# Fitting a nanobody to a helical face of FtsK

This site on the DNA translocase FtsK, from Pseudomonadota, mixes hydrophobic helical surface with charged and amide side chains. A binder has to cover the greasy parts while leaving the polar groups with partners or access to water. Nothing here has been tested at the bench: the structures and all effects on binding are computed.

Target sequence: APGESSGEADPMYDQAVAIVLQHRKASISLVQRHLRIGYNRAARLLEQMEKSGLVGALAANEDLSRFIL

Starting nanobody: QVQLQESGGGLVQPGGSLRLSCAASGDISNALYIGWYRQSPGKQRELVATILKDGRIVHVYSVKGRFTISRENAKNAWYLQMNSLKPEDTGVYYCHAFFGTGAESWGQGTQVTVSS

Modelled complex:
């Protein structure tokens, strides 16, 4: 049922996470384009990902990958 | 340093099933997500399924309803049950773990071939 699992909220969160993981990029415009949603909704989805630690981890991974290769 | 090892790949007919396993040799308890990716010849590696730290499961559309990801904490392992396999599922399947520090681990890959 929508809204009854852990977290909250937006039923598109899982899809947004999949997009961000596939592209390795936590970008509002990327999420907007792939899910065809508005800016404010995409921003709230990314805010949720940021609170979970995913956005910071992706940024740190980008730094590590530049120095590993 | 966490090391990951896949098993369970092989040759199978269309419509068949395989179960992939990933064993981790180290502490995976702090991973933000664990999951499976695949790479077909000439294509980018693509996400197949993932389990997030809060337990939420995500499958990409092309495998939803056919593949099931699961985790067995006692064995420090996770699995991908693949049913109703199609030739387009052919590829190298990698297990993956991603951590809050930005570190990640990949397995060596296991070949899945669905021949028709």
């Amino acid at each position: 049922a929508p809204g009854e699992s852990s977290g909250e909220a937006d039923p598109m969160y899982d899809q947004a996470v999949a997009i961000v993981l596939q592209h390795r990029k936590a970008s509002i415009s990327l999420v907007q384009r792939h899910l065809r949603i508005g800016y404010n909704r995409a921003a709230r989805l990314l805010e949720q990902m940021e609170k979970s630690g995913l956005v910071g981890a992706l940024a740190a991974n980008e730094d590590l990958s530049r120095f590993i290769l | 340093q966490v090391q990951l090892q896949e098993s369970g790949g092989g040759l199978v007919q269309p419509g068949g099933s395989l179960r992939l396993s990933c064993a981790a040799s180290g502490d995976i308890s702090n991973a933000l997500y664990i999951g499976w990716y695949r790479q077909s010849p000439g294509k980018q590696r693509e996400l197949v399924a993932t389990i997030l730290k809060d337990g939420r499961i995500v499958h990409v559309y092309s495998v939803k309803g056919r593949f099931t990801i699961s985790r067995e904490n006692a064995k420090n392992a996770w699995y991908l049950q693949m049913n109703s396999l199609k030739p387009e599922d052919t590829g190298v399947y990698y297990c993956h773990a991603f951590f809050g520090t930005g570190a990640e681990s990949w397995g060596q890959g296991t070949q899945v071939t669905v021949s028709s």

Residues are numbered sequentially along each chain, without an antibody numbering scheme.

The starting nanobody is the first lead. Along one target helix, its Y33, L47, L52 and V58 meet L21, A18, V17 and D14, respectively. Binder R56 forms a salt bridge with target D14, and framework residues R45 and L47 make backbone hydrogen bonds to target Q22. In CDR3, F98 lies against target L54, A57, L58 and N61, G102 and E104 hydrogen-bond to N61, and E104 also pairs with target R24.

## Around target L21 and R24

The first candidate combines Y33S in CDR1 with T50V in CDR2 and ranks worse. V50 settles against target L21, which threonine only grazed, but S33 gives up the tyrosine's contact with that leucine. Losing the ring may cost more than valine adds, though neither mutation is tried alone.

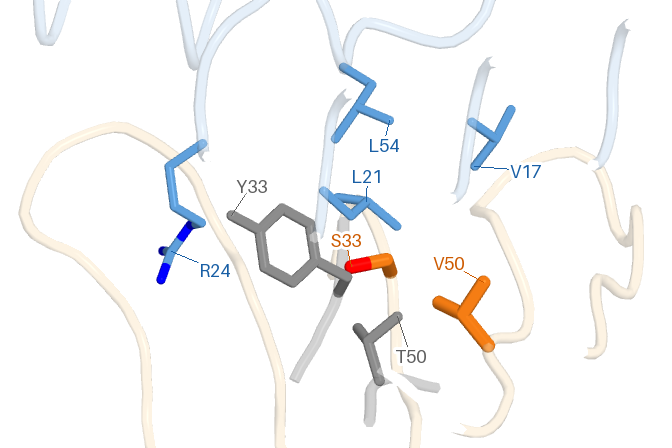
Y33S and T50V near target V17, L21, R24 and L54, with old side chains gray, new ones orange and target residues blue. Each close-up shows one of several predicted models, with close polar atoms joined by dashes; the text follows the consensus of the predictions, so the two can differ.

E104Y, in CDR3, is predicted to bind far worse, and no reliable pose emerges. Glutamate supplies a salt bridge to target R24 and a hydrogen bond to N61. A bulky, neutral tyrosine cannot reproduce that charge pairing, which is a likely cause.

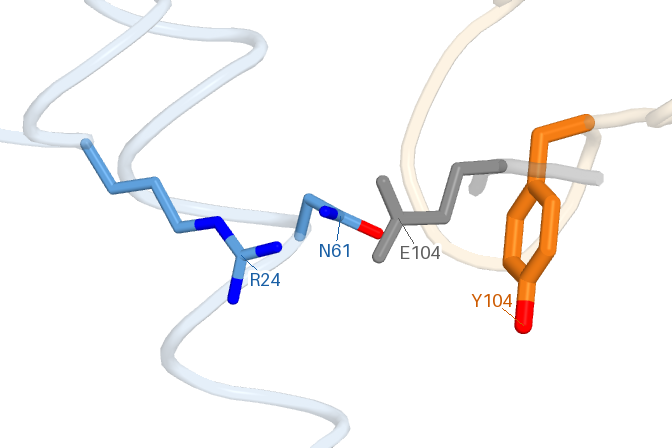
E104Y with target R24 and N61.

## The patch from target S52 to N61

Pairing I57P in CDR2 with F98R in CDR3 gives a candidate that ranks worse. Proline loses a marginal contact with target D14, while arginine trades the phenylalanine's packing for a positive charge near target R24. Repulsion is plausible, as is backbone strain from proline. New contacts from binder L52 to target Y13 and S52, and from binder D54 to S52, do not compensate.

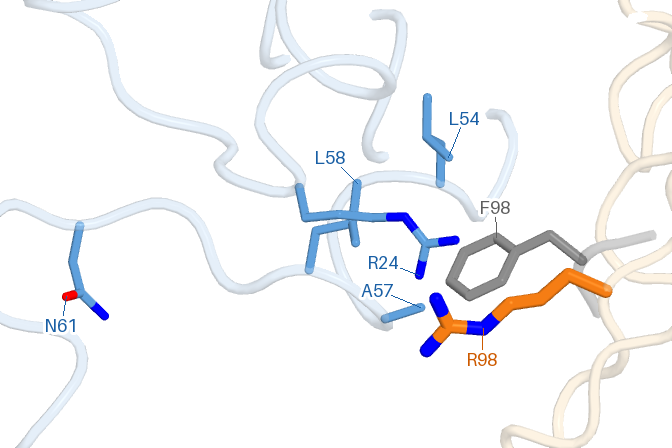
F98R with target R24, L54, A57, L58 and N61.

L32Y in CDR1 with D54S in CDR2 also ranks below the current lead. Leucine skims target S52, G53, L54 and A57, whereas tyrosine rests on A57. Binder S54 now brushes target S52, and binder Y61 reaches target Q15. These added contacts do not explain the decline.

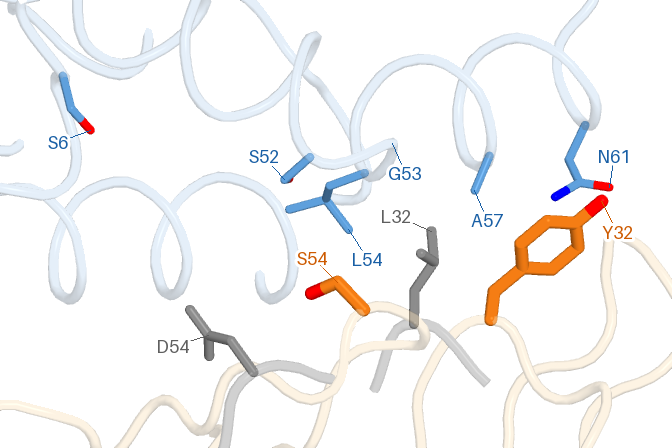
L32Y and D54S with target S6, S52, G53, L54, A57 and N61.

K53G in CDR2 together with F98M is predicted to bind better, and this candidate becomes the current lead. Binder position 53 has no lasting target contact before or after. M98 keeps only N61 from the phenylalanine's partners, and binder L32 now sits against target G53. A flexible methionine or a freer CDR2 backbone may improve the fit, but the credit cannot be divided.

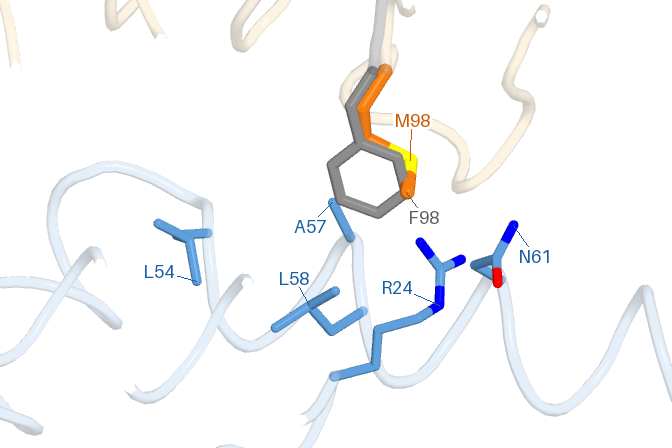
F98M with target R24, L54, A57, L58 and N61.

## CDR3 and its neighbors near target N61

With E104Q, the candidate ranks far worse and has no dependable pose. Glutamine retains glutamate's approximate shape and could still hydrogen-bond to target N61, but it lacks the charge to pair with R24. Alongside the tyrosine result, this points to the charge itself as important.

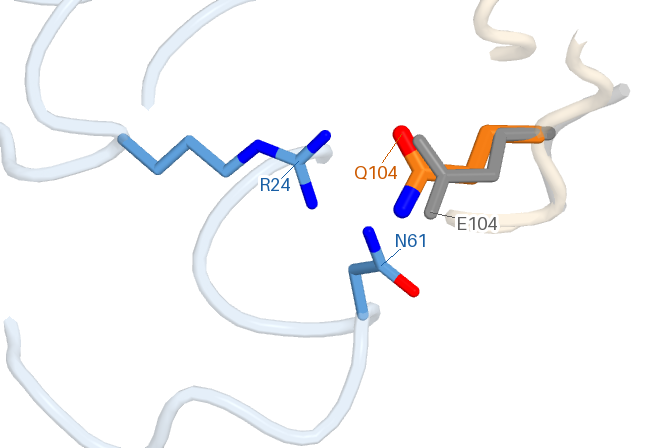
E104Q with target R24 and N61.

G102R is predicted to bind worse. The glycine's backbone hydrogen bond to target N61 gives way to a salt bridge with target E62, and binder L32 leaves target G53. An exposed ion pair is probably poor compensation for disturbing a close backbone fit.

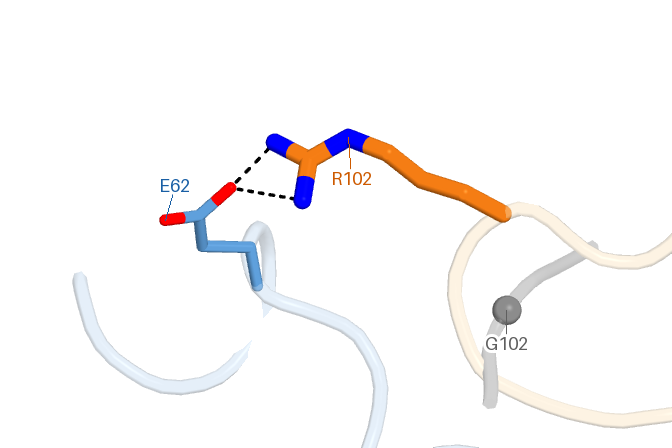
G102R with target E62, the old binder laid onto the new pose.

The combination of L32F and G100D, the latter in CDR3, ranks worse. F32 extends the leucine's contact with target G53 to S52, L54 and A57, and binder Y33 gains target L54. D100 only grazes target A57, as glycine did, along with A60. The ring may crowd the surface, or the unpaired aspartate may be costly to shield from water.

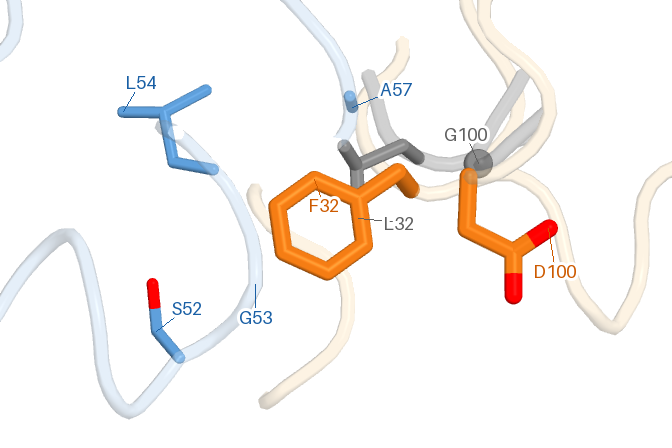
L32F and G100D with target S52, G53, L54 and A57.

For M98F with G100L, the prediction is again worse binding. Phenylalanine recovers target L54, A57 and L58, L100 reaches target G53, and binder Y33 gains target L54. However, binder T50 and L52 lose their hold on target L21 and V17. Extra bulk in CDR3 may tip CDR2 away from its helix.

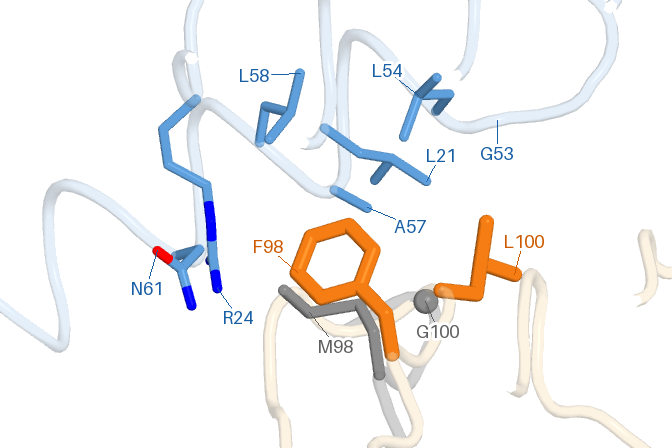
M98F and G100L with target L21, R24, G53, L54, A57, L58 and N61.

## The helix from target D14 to L21

L52Y, in CDR2, ranks far worse, and the complex cannot be modelled with confidence. Leucine makes a compact hydrophobic contact with target V17. A longer, rigid ring ending in a hydroxyl probably does not fit that space.

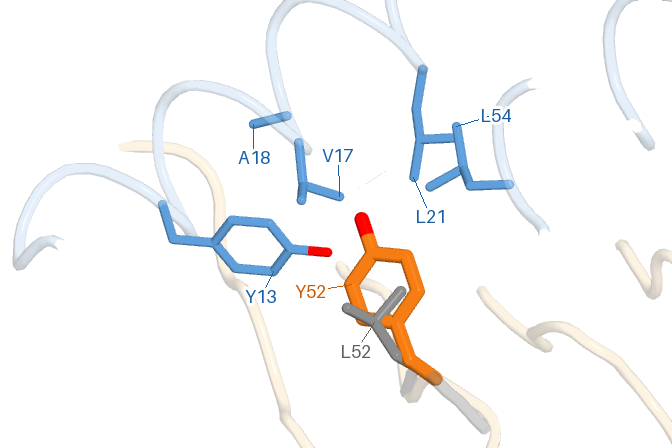
L52Y laid onto the earlier design's pose, with target Y13, V17, A18, L21 and L54.

V58R, also in CDR2, is predicted to bind far worse and leaves the pose uncertain. Valine rests against target D14, so arginine might seem a natural replacement. But binder R56 already pairs with that aspartate, and another long cation may crowd it while removing hydrophobic packing.

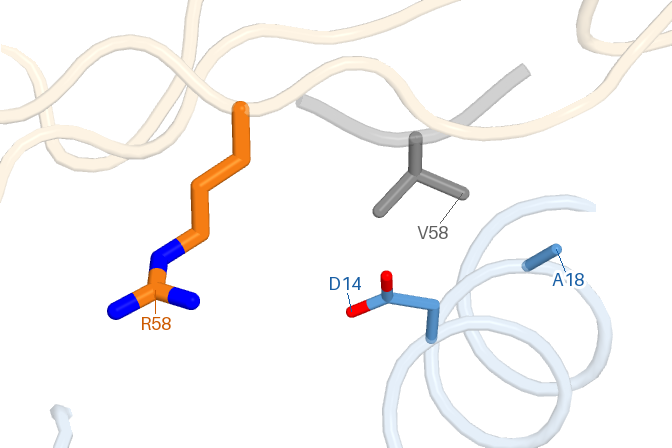
V58R laid onto the earlier design's pose, with target D14 and A18.

Combining T50W with E104S yields a far worse ranking and no trustworthy pose. Tryptophan is much larger than the threonine now lying against target L21, and serine cannot preserve the salt bridge to target R24. Since the other E104 replacements do this badly alone, the result says little about tryptophan.

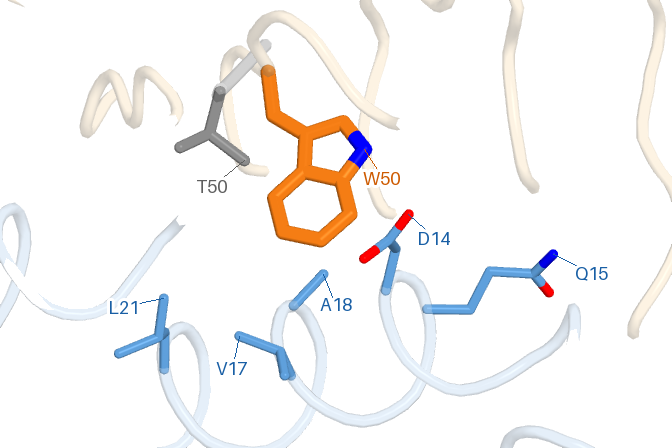
T50W with target D14, Q15, V17, A18 and L21.

V58I is predicted to bind better and joins the current lead. Isoleucine keeps the contact with target D14 and extends to V17. One extra carbon appears to fill available space while preserving the branched, nonpolar character that arginine lacks.

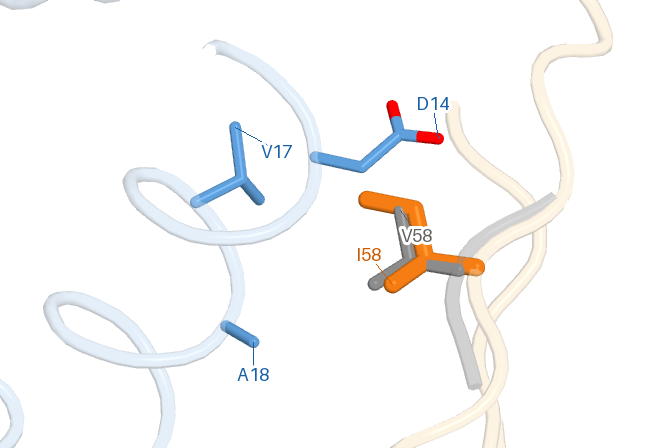
V58I with target D14, V17 and A18.

## The rim at target G53, N61 and Y13

L32A ranks better and is carried forward in the current lead. Where leucine pressed on target G53, alanine only skims G53 and A57, and neighboring binder Y33 gains target L54. Less bulk may let CDR1 seat more comfortably, consistent with the poorer candidates carrying aromatics here. The Y33 contact cannot be the whole reason, since it also appears in candidates that rank worse.

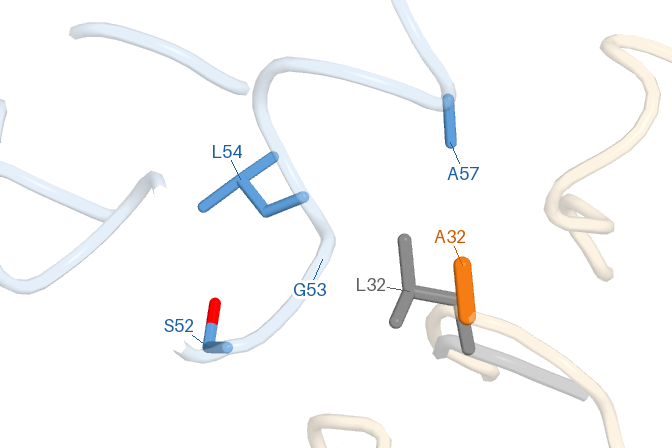
L32A with target S52, G53, L54 and A57.

Predicted binding is far worse with G102V. The backbone hydrogen bond to target N61 disappears, valine finds no stable partner, and binder M98 also loses N61. Taken with G102R, this suggests that the loop needs glycine's small size or backbone freedom.

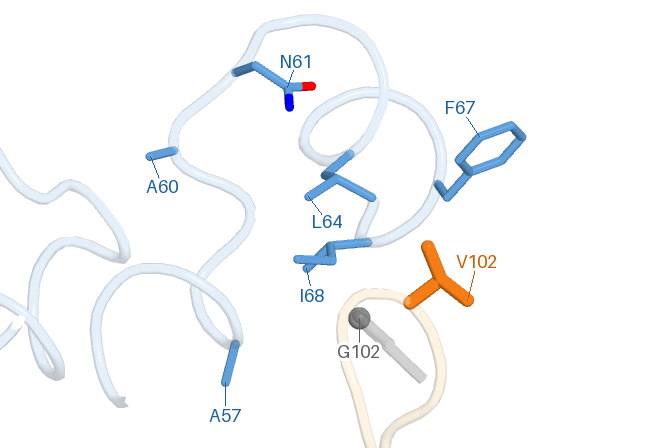
G102V with target A57, A60, N61, L64, F67 and I68.

R56H in CDR2 with T101V in CDR3 ranks far worse, so the current lead stands. Histidine keeps the arginine's packing on target Y13, but the salt bridge to D14 becomes a hydrogen bond. V101 retains threonine's slight contact with target A60 and loses that with L64. The lost ion pair is the likelier cause, although it is not isolated.

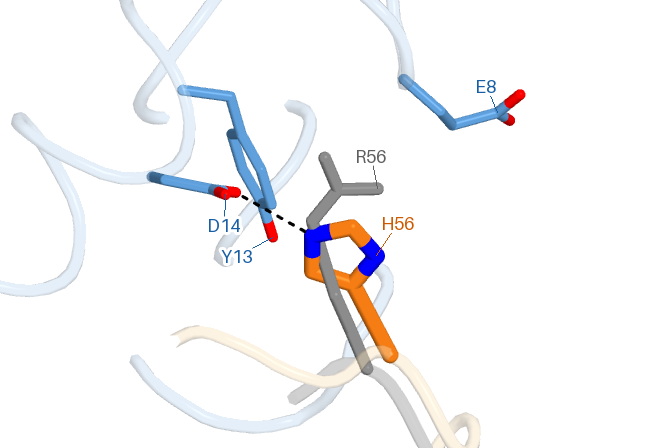
R56H with target E8, Y13 and D14.

## What the site asks of a binder

The best design carries L32A, K53G, V58I and F98M. It ranks far better than the start, and its interface is predicted with confidence.

Final nanobody: QVQLQESGGGLVQPGGSLRLSCAASGDISNAAYIGWYRQSPGKQRELVATILGDGRIIHVYSVKGRFTISRENAKNAWYLQMNSLKPEDTGVYYCHAMFGTGAESWGQGTQVTVSS

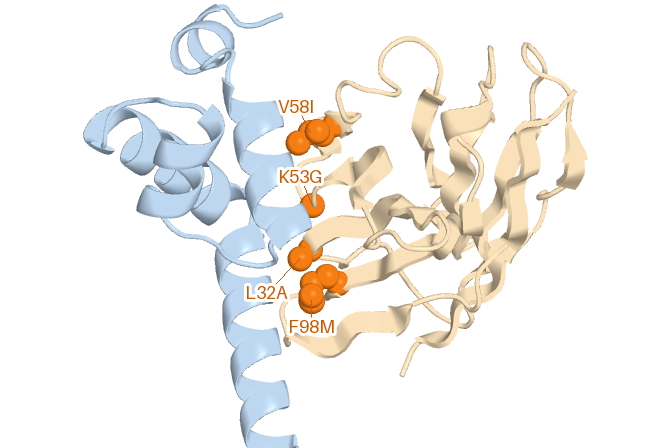
The final complex, with the target pale blue, the binder pale orange and side chains that differ from the start as orange spheres.

The predictions favor a hydrophobic center flanked by complementary charges. Binder E104 supplies the acid for target R24 and, with less direct evidence, R56 supplies the base for target D14. Between them, Y33 covers target L21 and L54, while L47 and T50 also meet L21. The medium-sized aliphatic residues L52 and I58 suit target V17. Framework R45 and L47 keep their backbone hydrogen bonds to target Q22 and are never varied.

Near target N61, the favored arrangement is G102 for its backbone hydrogen bond, supported by E104 and M98. Binder position 32 does best small. Avoid neutralizing E104, adding a side chain at 102, or placing an aromatic at 52 or arginine at 58. Paired mutations also caution against bulk at 32 and 100 and a positive charge at 98. On this surface, extra contact alone is a poor guide to predicted binding.